The target is molybdenum cofactor guanylyltransferase from Aneurinibacillus.

Target sequence: MQGVILAGGKSKRMGKPKEMLELSGQTLLERTCLLLLETVGNCLVVSNNDEHSKILPDIVPVYPDKFPEQGPLGGIGTAMAHSPHQRLFIVACDMPLLTQETIAYITEQSEKADPEFDVVLPSWGGRQHPLCAIYHRRLYPVIEQLLLGGDRRIFHLLQDVKVKNIDLTPIAAYDVFYNMNTPEEYEHVRKEG

Starting minibinder sequence: QNLQNKLTKKEFLELFKKKMKKKGYEESEVFKELYEELKSNPDFYTEDGKVDFAKVYKVFSKKLLNMDPDIYDDFDEFYNSLQFELYLQYKKNQ

Predicted complex (target, then binder):
Amino acid sequence: MQGVILAGGKSKRMGKPKEMLELSGQTLLERTCLLLLETVGNCLVVSNNDEHSKILPDIVPVYPDKFPEQGPLGGIGTAMAHSPHQRLFIVACDMPLLTQETIAYITEQSEKADPEFDVVLPSWGGRQHPLCAIYHRRLYPVIEQLLLGGDRRIFHLLQDVKVKNIDLTPIAAYDVFYNMNTPEEYEHVRKEG
Amino acid sequence: QNLQNKLTKKEFLELFKKKMKKKGYEESEVFKELYEELKSNPDFYTEDGKVDFAKVYKVFSKKLLNMDPDIYDDFDEFYNSLQFELYLQYKKNQ
């Protein structure tokens, strides 16, 4: 399995790149990278920011987005172009509550799943998290067609493919996939942790 | 000890209305209809009067995604911010 970080999203509400914000002396990018290295055993980063490679371990390659301005689908497609692995664990950098146990659980559920599933998609409290999910590389032609058509919504991809839903609500006390969006939220997370 | 079912109907409706006002949606017919459905539909609540977030999200996300992607994004963001407030309450009680 390939660990993948998408580290190039817009941070309009934060006023600065979310992935470079620090919790306990580490950036969100570094924290997410360690989570994948310690669970999946590898990590690549899709980013157009030259500074990202400077703060990551040498074993973590950083690739520019092959499909500029095409959102998360472009990032997923870029990762598939750079990895020989059949399945890719796609993770965004805005989930400060994400844990090793959660990533390990999702990976384990993917390994037990019927191979016909194209996507392993976690949820908490009814909310699905496609940017903390496992994608099969055979989706690349579907992703490429969506990108050529100008469609950048990941939920449109999910409508046409075989999805295994995994509900973490019974096993997690809160939404571990919470997306940090504001400076106020960052200050609260920083204080807690 | 799951945070999904920790808010009462009254608490949830107050937070929803507050977020509608903050986002400028208090005059939106779509959000007015969502509010009235939350107020009147018992299927969104457990037997002990707590909101079932999974049922609310499932019904509203499907409805809004097919109507207007921008309204769906604002609802999803509201829902995400609510989960953070519940997480803070959880940490305060630890």

Everything said here about structure and binding comes from computational prediction, not from measurement.

## Mutant 1: Glu77Lys

Glu77Lys, in the binder's fourth helix, is predicted to disfavor binding to the target. Glu77 lies against target Arg13 and forms a salt bridge with it, whereas Lys77 finds no lasting partner. The charge reversal probably replaces an attraction to the arginine with a repulsion. Binder Lys23 no longer sits near the like-charged Arg13, but any relief this brings is not enough. The starting sequence remains the working design.

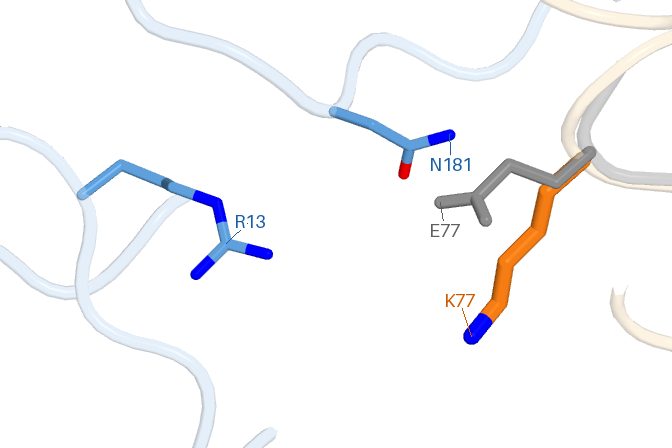
Glu77Lys with target Arg13 and Asn181, showing the old side chain in gray, the new one in orange and the target's residues in blue. Here and below, any dashes link polar atoms that lie close in one sampled model; the text counts only contacts that most of the models share.

## Mutant 2: Ala54Ser

Should Ala54Ser be adopted, the target is expected to be held more tightly. Ala54, in the binder's third helix, rests against Gly125 in a target loop. Serine keeps that contact and adds a hydrogen bond to the backbone of target Gly126. Glycines leave the main chain accessible, so a small side chain with a hydroxyl is a plausible match for this loop.

Binder Phe53 also settles against target Trp124, and binder Lys23 is no longer close to Arg13. The gain comes even though binder Glu77 loses its salt bridge to Arg13 and lies near the like-charged target Glu185. Ser54 enters the working design.

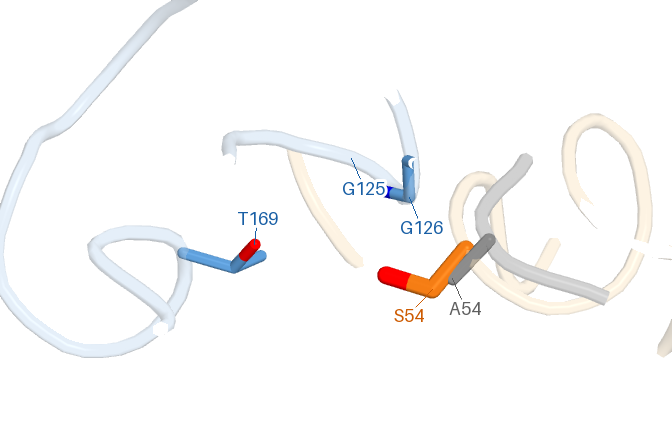
Ala54Ser with target Gly125, Gly126 and Thr169.

## Mutant 3: Pro69Trp and Tyr87Leu

Given Pro69Trp and Tyr87Leu, the model would expect greatly diminished binding. Both lie in the binder's fourth helix. Pro69 only grazes target Arg153, while tryptophan lies against both Arg153 and Phe155. Further along, Tyr87 meets target Leu97 and Tyr174, but the shorter leucine reaches only Tyr174.

Binder Leu3 and Phe53 both leave target Trp124, and binder Asn2 loses its hydrogen bond to the backbone of target Ala172. The tryptophan's new contacts evidently do not secure a better interface, although the blame cannot be divided between the mutations. Neither is kept.

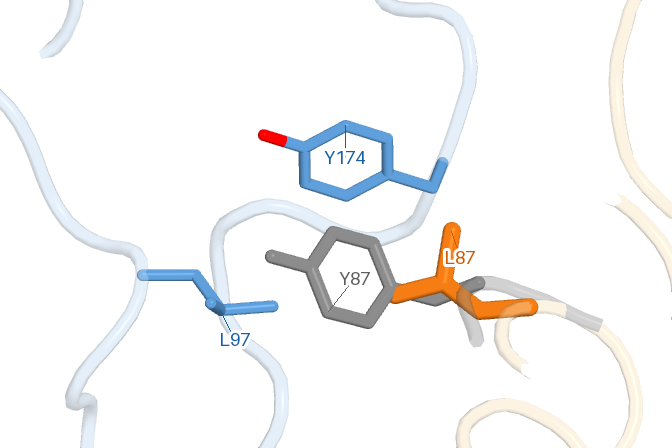
Tyr87Leu with target Leu97 and Tyr174.

## Mutant 4: Phe53Tyr

Phe53Tyr, in the binder's third helix, is computed to work against binding. Phe53 sits against target Trp124, whereas tyrosine leaves that ring and merely brushes Gly125. The added hydroxyl may be hard to accommodate in a position suited to a nonpolar ring. Binder Asn2 also loses its hydrogen bonds to the backbone of target Thr169 and Ala172. Binder Gln83 picks up contacts with Trp124 and Asp175, and the Glu77 salt bridge returns, but these do not compensate. Phe53 stays.

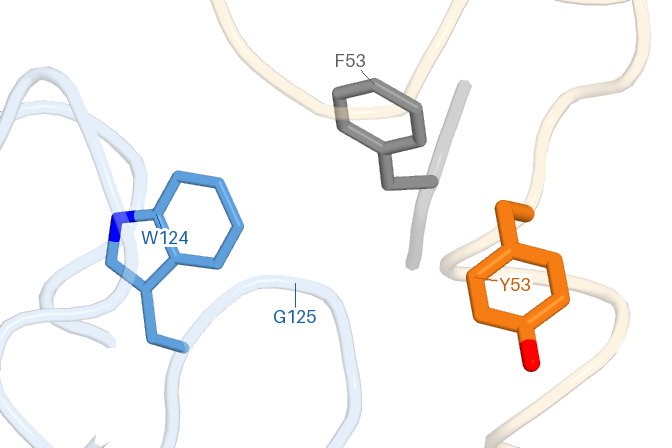
Phe53Tyr with target Trp124 and Gly125.

## Mutant 5: Tyr57Thr

With Tyr57Thr, the binder is predicted to hold the target more weakly. Both residues, in the binder's third helix, touch target Gly126 and Arg127, so the identity of the partners does not explain the result. Threonine may simply cover less of the loop than a broad aromatic ring. The contacts around target Trp124 also rearrange, with binder Leu3 and Phe53 giving way to Asn2, Tyr79 and Gln83. The working design keeps Tyr57.

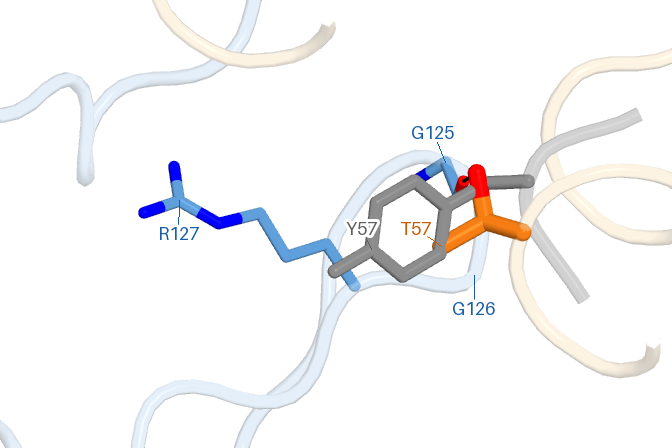
Tyr57Thr with target Gly125, Gly126 and Arg127.

## Mutant 6: Phe84Ser

Given Phe84Ser, the model expects a large drop in binding. From the binder's fourth helix, Phe84 fits against target Tyr178 and against Glu185, His188 and Val189 of a target helix. Serine touches Tyr178 and hydrogen-bonds to it, but reaches none of the others. One polar bond appears to be a poor exchange for burying a large hydrophobic ring. Several contacts made by the binder's N-terminal loop disappear too, and the mutation is dropped.

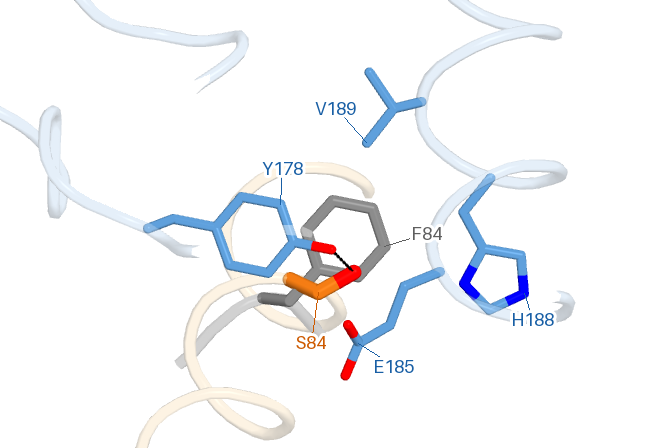
Phe84Ser with target Tyr178, Glu185, His188 and Val189.

## Mutant 7: Phe53Tyr and Tyr87Phe

Phe53Tyr and Tyr87Phe, both within the binding region, together disfavor binding in the prediction. One adds a ring hydroxyl and the other removes one. Tyr53 again abandons target Trp124 for a glancing contact with Gly125, while Phe87 keeps the tyrosine's partners, target Leu97 and Tyr174. Binder Asn2 and Leu3 lose some of their contacts. Since Phe53Tyr is unfavorable alone, this pair says little about Phe87, except that it does not rescue the design. Neither is carried forward.

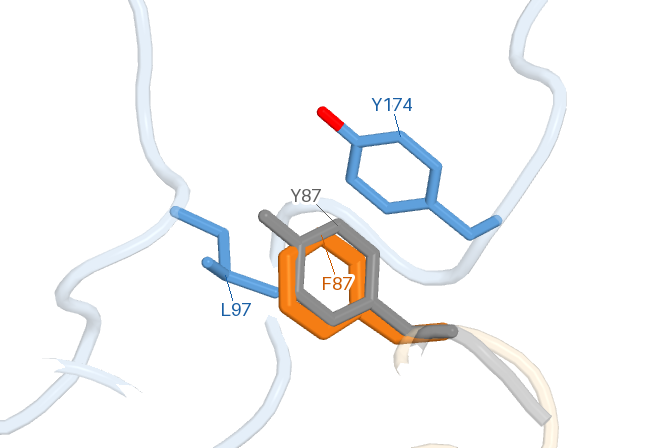
Tyr87Phe with target Leu97 and Tyr174.

## Mutant 8: Glu77Trp

Should Glu77Trp be adopted, the modelled hold on the target will be weaker. In the working design, binder Glu77 lies near target Glu185. Tryptophan removes this pairing of like charges and rests against target Arg13 and Asn181, while binder Asn2 slips off target Ala173. Taken with the lysine result, this suggests that a negative charge near Arg13 is useful even when no steady salt bridge forms. Glu77 is retained.

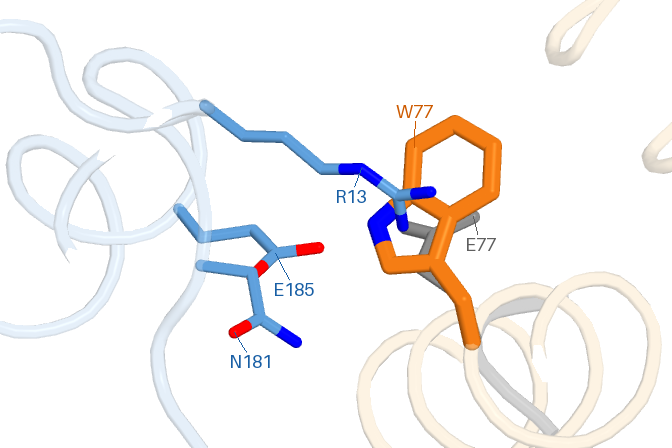
Glu77Trp with target Arg13, Asn181 and Glu185.

## Mutant 9: Leu65Met and Tyr90Leu

Given Leu65Met and Tyr90Leu, the model would expect improved binding. Methionine, in the binder's third helix, meets target Phe155 just as leucine does, and its flexible chain may adapt better to the ring. In the fourth helix, Tyr90 lies against target Ala173 and Tyr174, which Leu90 only skims.

Elsewhere, binder Asp76 now presses against target Arg127, and the salt bridge from Glu77 to Arg13 returns. The mutated residues gain no partners, so the benefit may come from a small adjustment in how the binder sits. Neither mutation can be credited alone, and both join the working design.

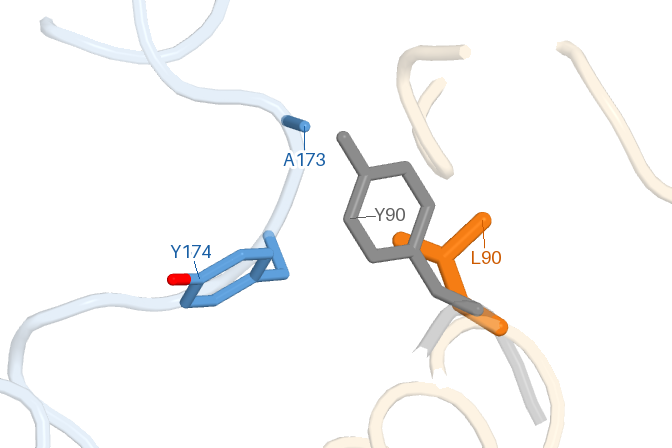
Tyr90Leu with target Ala173 and Tyr174.

## Mutant 10: Glu26Asp and Phe53Tyr

Glu26Asp combined with Phe53Tyr is predicted to disfavor binding strongly. Position 26 is in a binder loop, and neither acid makes a lasting contact with the target. Tyr53 once more leaves target Trp124 and only grazes Gly125, and binder Leu3 loses Trp124 as well. The drop is larger than for Phe53Tyr alone, but the working design has changed since then, so the difference cannot be assigned to Asp26. Both mutations are discarded.

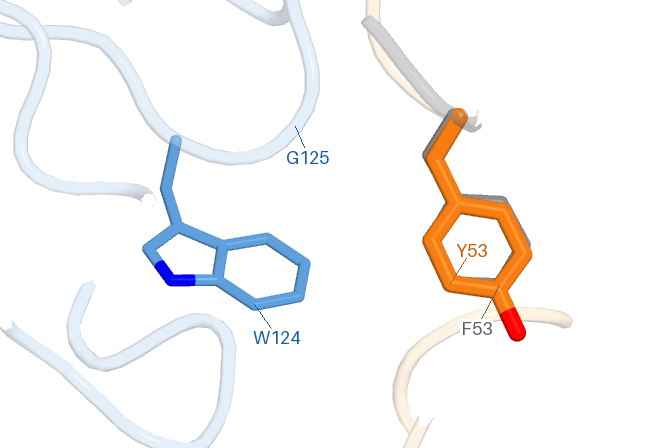
Phe53Tyr with target Trp124 and Gly125.

## Mutant 11: Tyr87Phe

If Tyr87Phe is adopted on its own, the target is expected to be held more weakly. The binder's ring still meets target Leu97 and Tyr174, and nothing shifts elsewhere, so the contacts leave the loss unexplained. The hydroxyl may contribute to the fit or suit a partly exposed position, though no hydrogen bond to the target is seen. Tyr87 stays.

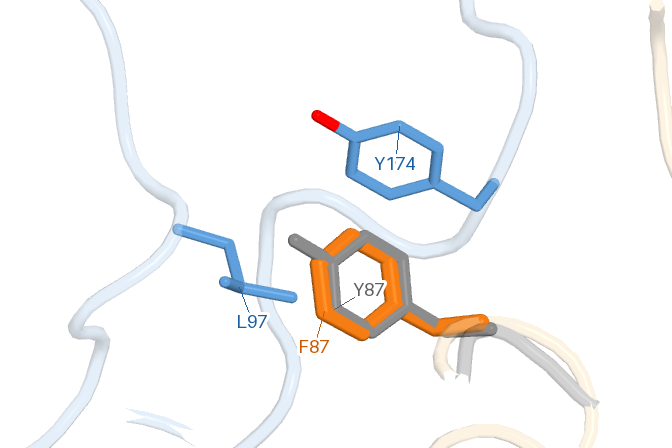
Tyr87Phe with target Leu97 and Tyr174.

## Mutant 12: Asn2Glu and Leu3Pro

Given Asn2Glu and Leu3Pro, in the binder's N-terminal loop, the model expects much poorer binding. Asn2 hydrogen-bonds to the backbone of target Thr169 and Ala172, whereas Glu2 only brushes Ala173. Leu3 lies against target Trp124 and Tyr174 and forms a main-chain hydrogen bond with Ala173. Pro3 loses all of these and touches Ile171 and Ala172 instead. Binder Phe53 also comes off Trp124.

A glutamate side chain cannot donate hydrogen bonds as asparagine does, and proline lacks a backbone NH, so either could loosen this segment. Neither is kept.

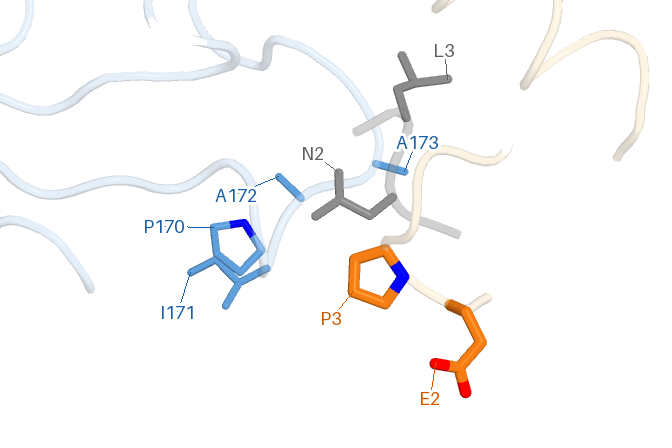
Asn2Glu and Leu3Pro with target Pro170, Ile171, Ala172 and Ala173, the old binder laid onto the new pose.

## Mutant 13: Phe84Met

Phe84Met, within the binding region, is computed to disfavor binding by a wide margin. Methionine retains target Tyr178 and Val189 but loses Glu185 and His188. Binder Ser81 gains a hydrogen bond to Glu185, which does not make up the difference. With both serine and methionine faring badly, the site seems to need the broad, flat shape of the ring as well as its hydrophobicity. Phe84 remains.

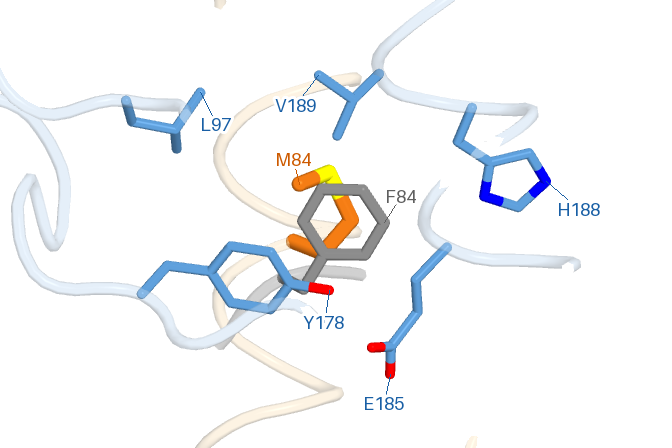
Phe84Met with target Leu97, Tyr178, Glu185, His188 and Val189.

## Mutant 14: Glu47Lys

Should Glu47Lys be adopted, the target is predicted to be held about equally tightly. The position is in a binder loop, and neither residue has a steady partner on the target. This charge reversal probably matters little because it lies away from the interface. The working design keeps Glu47.

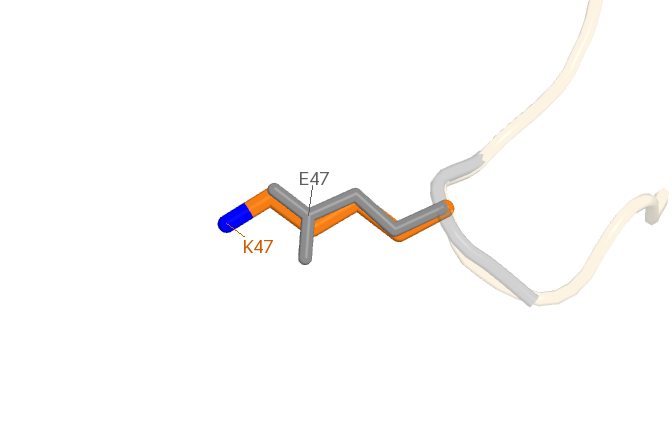
Glu47Lys, with no target residue close enough to be drawn.

## Mutant 15: Lys39Glu and Ser40Thr

Given Lys39Glu and Ser40Thr, the model would expect sharply diminished binding. Both are in the binder's second helix, and neither position makes a lasting target contact before or after. The only visible change is that binder Asp76 no longer presses against target Arg127, which hardly explains so large a loss. An indirect effect on the binder's fold or charge is possible. Neither mutation is carried forward.

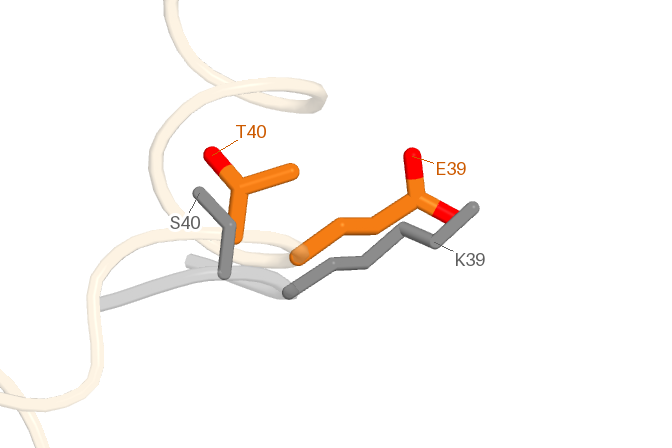
Lys39Glu and Ser40Thr, with no target residue close enough to be drawn.

## The resulting design

The best design is mutant 9, which carries Ala54Ser, Leu65Met and Tyr90Leu. It is predicted to bind far better than the starting sequence, and its interface is modelled with confidence.

Final sequence: QNLQNKLTKKEFLELFKKKMKKKGYEESEVFKELYEELKSNPDFYTEDGKVDFSKVYKVFSKKLMNMDPDIYDDFDEFYNSLQFELYLQLKKNQ

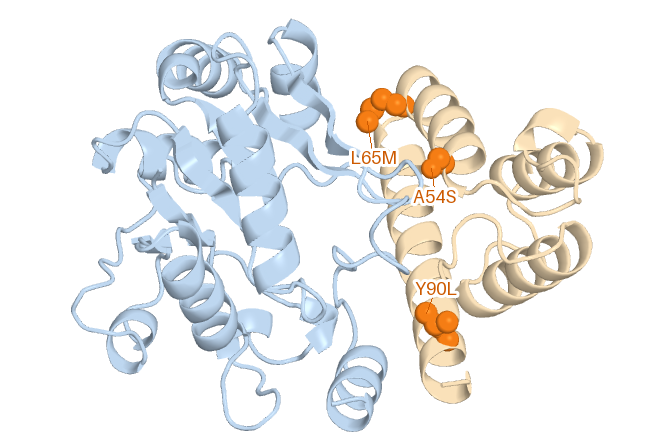
The whole final complex, with the target in pale blue, the binder in pale orange and the side chains that differ from the start as orange spheres.

## What the target wants

The predictions favor aromatic side chains in the binder's fourth helix: phenylalanine at 84 against target Tyr178, Glu185, His188 and Val189, and tyrosine at 87 against Leu97 and Tyr174. Along the target loop from Trp124 to Arg127, they favor a nonpolar ring at binder position 53, a small hydrogen-bonding serine at 54 and a tyrosine at 57. Binder Asn2 and Leu3 are favored as a pair, bonding to the target backbone at Thr169, Ala172 and Ala173. Met65, against target Phe155, and Leu90 are likewise supported only together.

The target's arginines are met by binder acids: Glu77 at Arg13, Asp76 at Arg127, and Asp70 and Asp73 at Arg153. Binder Asn80 adds hydrogen bonds to Arg127 and the backbone of Asn179. Among these polar positions, only 77 is tested by mutation.

The predictions argue against replacing the rings at 57 and 84 with smaller or flexible side chains, adding a hydroxyl at 53, removing the one at 87, or trading the acid at 77 for a basic or bulky residue. Changes away from the interface also call for care, since some are computed to cost a great deal.